HigB-2 is the toxin of a bacterial toxin–antitoxin system. The site addressed here by a nanobody (VHH) comprised a strand near the toxin's N-terminus, the helices that follow it, and a C-terminal helix.

Target sequence: MSAGEDKSDAKPLEWVGSSLADLKRLPSAVQRRIGHNLYLVQIDTKPMNAKPLSGFGGASVLEIVEDHGGGTYRAVYTVRFREAVFVLHVFQKKSKKGIKTPKTDVDLIKARLKTASDLYESLYGGEKS

Starting nanobody: QVQLQESGGGLVQAGGSLRLSCAVSGILISFFDMYWYRQAPGKQRELVAIIRSGGKELYADSAKGRFTISRDNTKNTVYLQMDNLKPEDTAVYYCNAQQNMDDYWGQGTQVTVSS

Structure prediction before any mutation:
Amino acid sequence: MSAGEDKSDAKPLEWVGSSLADLKRLPSAVQRRIGHNLYLVQIDTKPMNAKPLSGFGGASVLEIVEDHGGGTYRAVYTVRFREAVFVLHVFQKKSKKGIKTPKTDVDLIKARLKTASDLYESLYGGEKS
Amino acid sequence: QVQLQESGGGLVQAGGSLRLSCAVSGILISFFDMYWYRQAPGKQRELVAIIRSGGKELYADSAKGRFTISRDNTKNTVYLQMDNLKPEDTAVYYCNAQQNMDDYWGQGTQVTVSS
Repeated sequence: MSAGEDKSDAKPLEWVGSSLADLKRLPSAVQRRIGHNLYLVQIDTKPMNAKPLSGFGGASVLEIVEDHGGGTYRAVYTVRFREAVFVLHVFQKKSKKGIKTPKTDVDLIKARLKTASDLYESLYGGEKS
Repeated sequence: QVQLQESGGGLVQAGGSLRLSCAVSGILISFFDMYWYRQAPGKQRELVAIIRSGGKELYADSAKGRFTISRDNTKNTVYLQMDNLKPEDTAVYYCNAQQNMDDYWGQGTQVTVSS
């Protein structure tokens, strides 16, 4: 494959806060599967196991859901920005918490979305003016 | 193993210039996005500049018009040319290499800008 050019055509990933460190603490199989799904996002493909995150007003904030070894793992990312994919939060969701994302995780995602928006405008906004 | 080693920091008067270097071993910088970050005492680390693996340069607002990121792939070294320095630029400057889920950090180099 012309694999070298695939990287040059894909949107970069930007890891907000501790999201990359958090991913690295997960089982290696989960890391590989989330990594693969994030690559699909980087080339403008929606992974089959991605769904919009409730409470964020539309389809631009999504979560990748990976089940492994009795645990469910989530990687929350946004495609709101043309030039980059921001990974906002990576975590394990306990099954006893029902279908809702815990409030602490939601609050963190909201804060990191603002961080991502500010950073994106700083890096790319000046080019419009 | 992978090593990023910053150099070129120091004390400079406001309005002056410095050129930081980040010598890299263990990876080829042409396959990575290379970043400069800085962190002043008591503040959060902030992004300064990026050079993408394909060569595109991006600058945070604080750096635009004054700082230039560049690289020399044959020396496997990344540079940050800092011109018209201000006391607000005083910080430890860190080099960082990222490729998807791989990241590597240098130890940092101190830049101090006196008024």

Residues are numbered sequentially along each chain, not by an antibody scheme. All structures and effects came from computational prediction, and nothing was measured in the lab. Each step was compared with the working design, the best one up to that point.

## Step 1: Lys56→Arg

Lys56, in the binder's CDR2, only grazed target Tyr124 and Glu127. Arginine was predicted to improve binding and entered the working design. It formed a salt bridge with target Glu83 and rested against Tyr124, so its longer reach may have helped in this background.

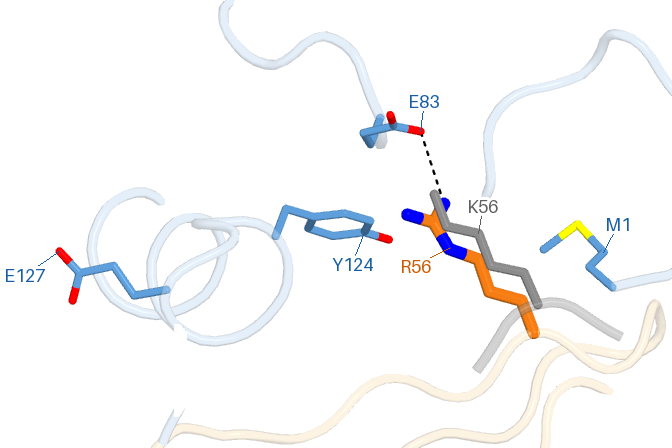
Lys56→Arg near target Glu83, Tyr124 and Glu127, with the old side chain gray, the new one orange and target residues blue. These views use one predicted model apiece and draw its polar contacts as dashes; the text counts only contacts that most of the models share.

## Step 2: Met101→Ile

In CDR3, Met101 lay against target Trp15, Leu23 and Gly35, and its backbone hydrogen-bonded to Lys24. Predicted binding was greatly improved with isoleucine, which was kept. Ile101 retained those contacts and added target Gln31, while binder Asn100 gained packing and a hydrogen bond with target Gly35. The compact, branched side chain probably suited this hydrophobic patch and helped seat the loop.

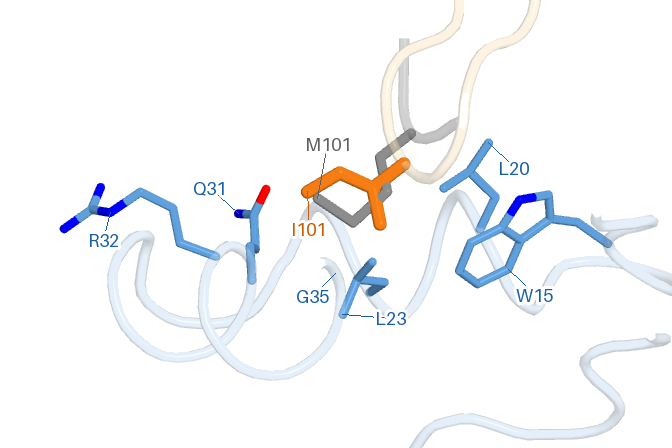
Met101→Ile among target Trp15, Leu23, Gln31 and Gly35.

## Step 3: Arg52→Phe

Arg52 of CDR2 touched target Pro12, formed a salt bridge with Glu14 and hydrogen-bonded to Tyr124. Phenylalanine was computed to be highly unfavorable and was dropped. The variant could not be placed reliably on the target, plausibly because a neutral ring can supply neither polar interaction.

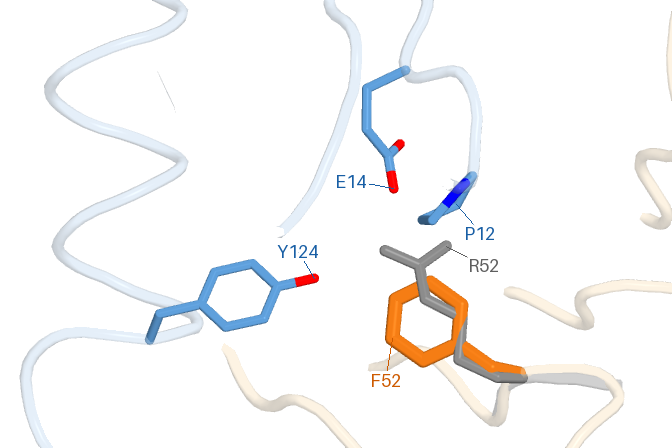
Arg52→Phe overlaid on the earlier pose, with target Pro12, Glu14 and Tyr124.

## Step 4: Ile101→Tyr

Binder Ile101 sat among target Trp15, Leu23, Gln31 and Gly35. Tyrosine was predicted to diminish binding sharply, so isoleucine stayed. Tyr101 contacted target Leu13, Trp15 and Gly35 and hydrogen-bonded to the Gly35 backbone, but left Leu23, Lys24 and Gln31. Binder Asn100 lost its hold on target Gly35 and Gln42, suggesting that the bulky ring displaced its neighbor.

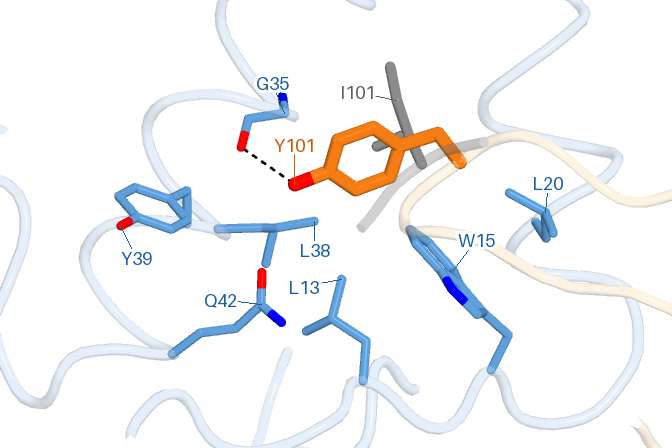
Ile101→Tyr with target Leu13, Trp15, Gly35 and Gln42.

## Step 5: Ile50→Leu

Ile50, in CDR2, leaned on target Leu123. Its isomer leucine was predicted to impair binding and was not kept. The Leu123 contact survived, but binder Arg52 lost its salt bridge to target Glu14. Isoleucine's shape may have helped position that arginine.

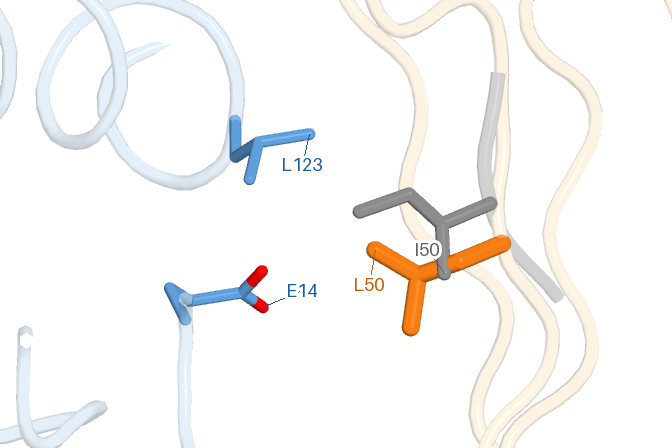
Ile50→Leu beside target Glu14 and Leu123.

## Step 6: Tyr35→Phe

Tyr35 of CDR1 lay against target Glu14 and hydrogen-bonded to it. Predicted binding was greatly reduced with phenylalanine, and tyrosine was retained. Phe35 hardly reached Glu14. Since only the hydroxyl had been removed, its hydrogen bond was the likely missing piece.

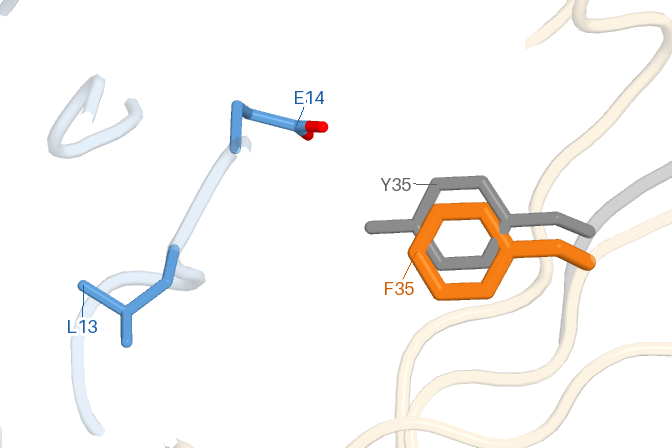
Tyr35→Phe beside target Leu13 and Glu14.

## Step 7: Arg52→Lys

This mutation preserved the charge of binder Arg52, the partner of target Pro12, Glu14 and Tyr124. It was predicted to impair binding severely and was discarded. No dependable pose emerged. Charge alone seemed insufficient, perhaps because engaging Glu14 and Tyr124 together takes arginine's broad guanidinium group.

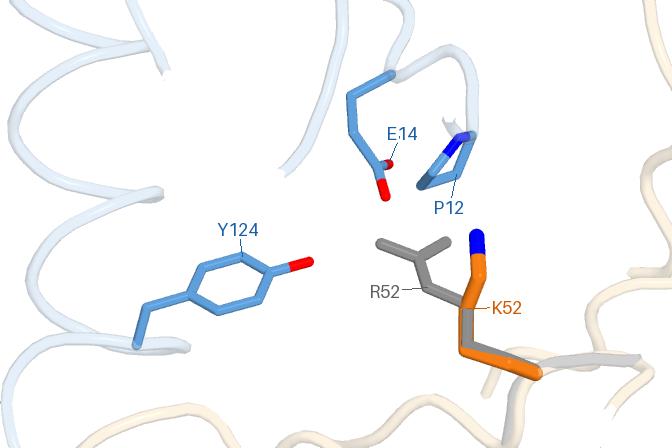
Arg52→Lys overlaid on the earlier pose, with target Pro12, Glu14 and Tyr124.

## Step 8: Leu58→Gly

In CDR2, Leu58 covered Leu123 and Tyr124 of the target's C-terminal helix. Glycine was computed to be strongly unfavorable, so leucine remained. Gly58 only brushed Leu123, and binder Asp61 lost its packing and backbone hydrogen bond with target Ser122. Removing the hydrophobic side chain probably loosened this edge of the interface.

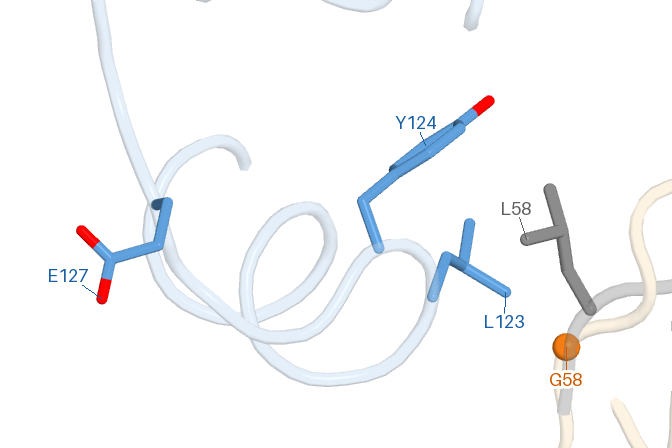
Leu58→Gly facing target Leu123, Tyr124 and Glu127.

## Step 9: Gln98→Leu

Gln98 of CDR3 made only glancing contact with target Leu13 and Trp15. Leucine was predicted to diminish binding greatly and was set aside. The nanobody shifted, leaving Leu98 just within reach of target Lys46. Binder Ile50, Asp61 and Ile101 lost interactions with target Leu123, Ser122 and Gly35, respectively. Glutamine may therefore have supported the loop's shape or the docking angle.

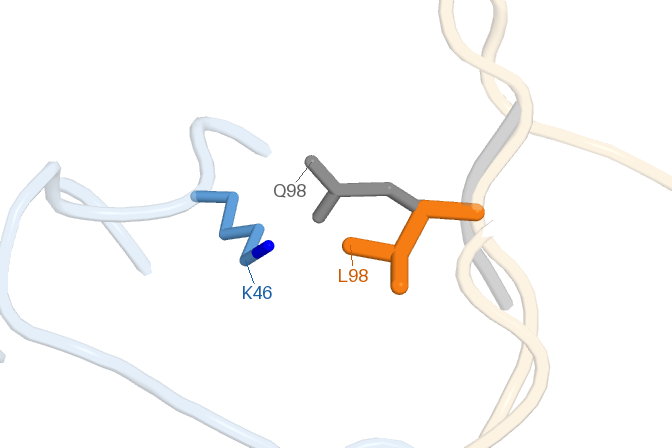
Gln98→Leu near target Lys46, with the old binder overlaid on the new pose.

## Step 10: Tyr35→Leu

Here an aliphatic side chain replaced binder Tyr35, the hydrogen-bond partner of target Glu14. Predicted binding was much reduced, and the working design stood. Leu35 made no lasting target contact, and binder Ile50 came away from target Leu123. Leucine presumably lacked both the reach and the hydroxyl for Glu14.

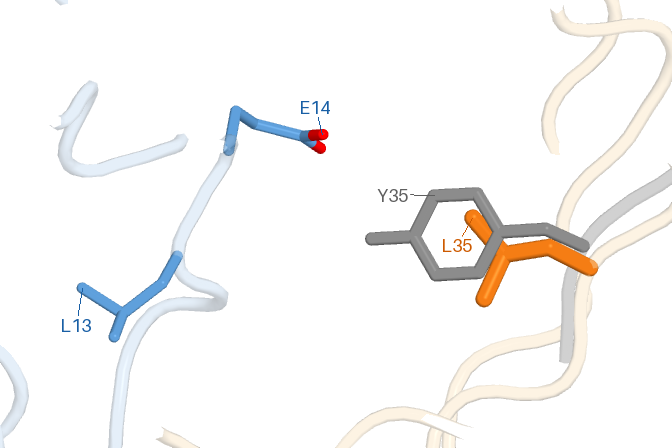
Tyr35→Leu beside target Leu13 and Glu14.

## Step 11: Asp33→Leu

Asp33, in CDR1, lightly touched target Pro12. The mutation was computed to be very unfavorable and was not adopted. The resulting complex was too uncertain to interpret, and the original contact did not explain so large an effect. The aspartate might have helped organize the binder's own loops.

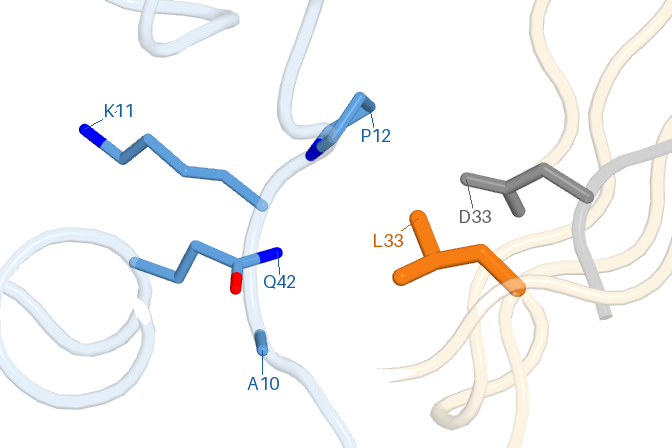
Asp33→Leu near target Ala10, Lys11, Pro12 and Gln42.

## Step 12: Gln99→Arg

Gln99 of CDR3 had no persistent contact with the target. Arginine was predicted to boost binding and joined the working design. It found no stable partner on the target either, and binder Ile101 lost its contact with target Gly35, so the contacts left the gain unexplained.

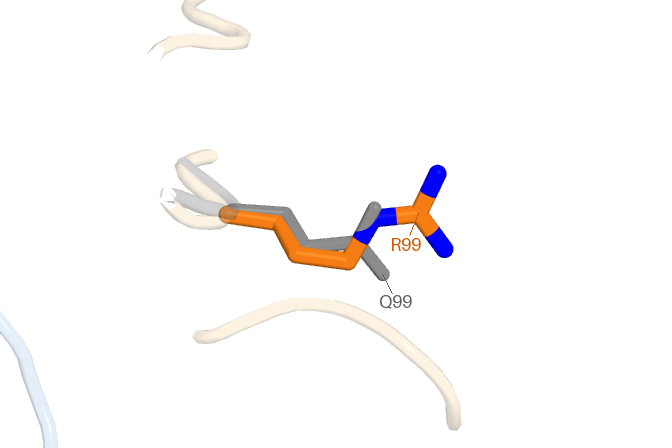
Gln99→Arg, with no target residue close enough to draw.

## Step 13: Asn100→Gly

Asn100, in CDR3, rested on target Gly35 and hydrogen-bonded to that residue's backbone and to Gln42, while its own backbone bonded to target Trp15. Predicted binding was reduced with glycine, so asparagine stayed. Only the bond to Trp15 remained, pointing to the lost side-chain interactions as the likely cause.

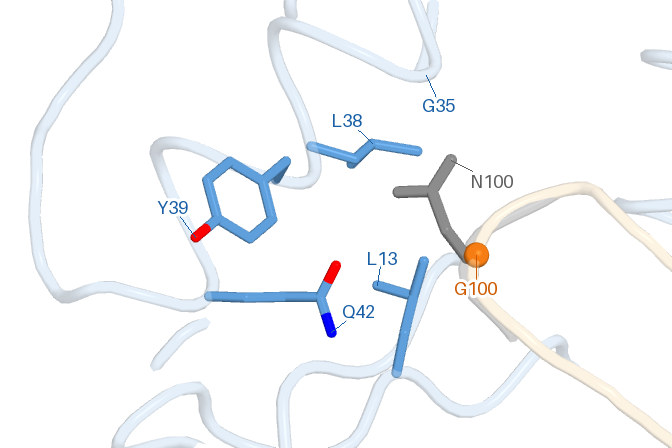
Asn100→Gly facing target Gly35, Leu38, Tyr39 and Gln42.

## Step 14: Phe31→Ile

Phe31 of CDR1 did not consistently touch the target. With isoleucine, predicted binding was essentially unchanged, and the working design kept phenylalanine. Ile31 was similarly unengaged, as expected for a position outside the interface.

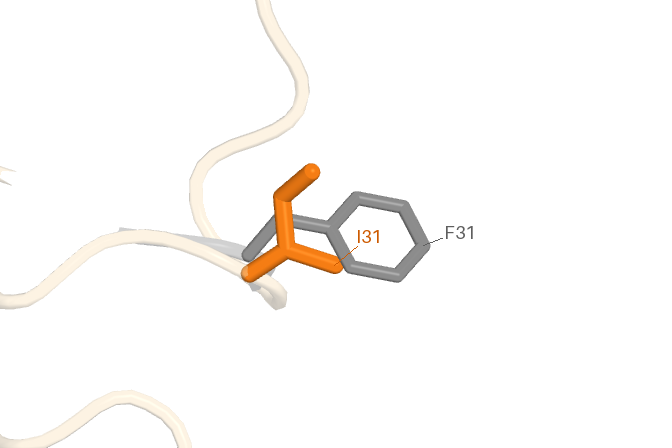
Phe31→Ile, with no target residue near enough to show.

## Step 15: Arg56→Lys

This reversal of step 1 replaced binder Arg56, which paired with target Glu83 and lay against Tyr124. Predicted binding was about unchanged, and arginine was left in place. Lys56 formed a salt bridge with target Glu127 instead, which may have compensated. Arginine's earlier advantage thus appeared to depend on the rest of the design.

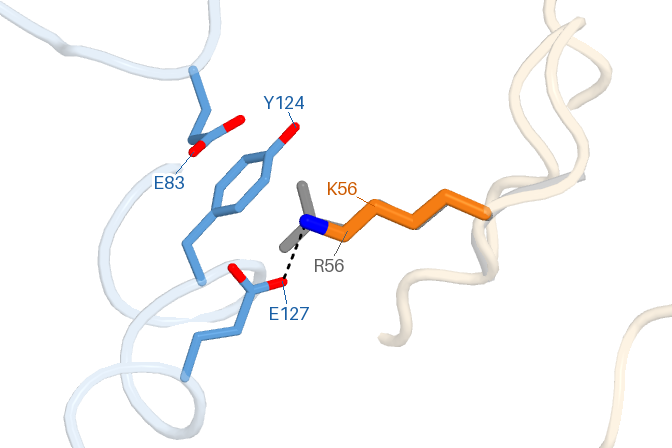
Arg56→Lys with target Glu83, Tyr124 and Glu127.

## The resulting design

The best design overall was Lys56→Arg/Gln99→Arg/Met101→Ile. Its predicted binding was greatly improved over the start, and its interface was modelled with confidence.

Final sequence: QVQLQESGGGLVQAGGSLRLSCAVSGILISFFDMYWYRQAPGKQRELVAIIRSGGRELYADSAKGRFTISRDNTKNTVYLQMDNLKPEDTAVYYCNAQRNIDDYWGQGTQVTVSS

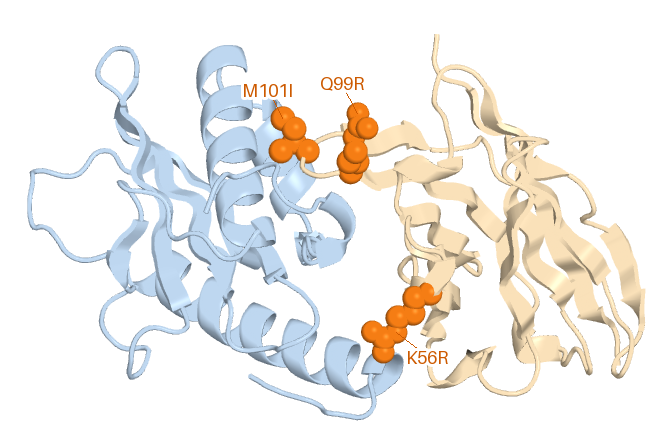
The whole final complex, with the target pale blue, the binder pale orange and side chains that differ from the start as orange spheres.

## What HigB-2 wants from a binder

The predictions favored precise polar partners for target Glu14: a tyrosine hydroxyl at binder position 35 and an arginine at 52. Against target Leu123 and Tyr124 they favored hydrophobic cover from binder Ile50 and Leu58. Framework Leu47, Asp61 and Lys64 also met that helix but were not varied. Nearby, binder position 56 accepted arginine or lysine in the final background.

In CDR3, they favored a compact, branched hydrophobic residue at 101 against target Trp15 and Leu23, and an asparagine at 100 to bond with target Gly35 and Gln42. Arginine at binder position 99 helped without an evident contact.

The changes to avoid, by these predictions, were a bulky ring at binder position 101, glycine at 58 or 100, and even the conservative swaps tried at 35, 50 and 52. Leucine in place of binder Asp33 or Gln98 was also strongly disfavored, although both residues scarcely met the target.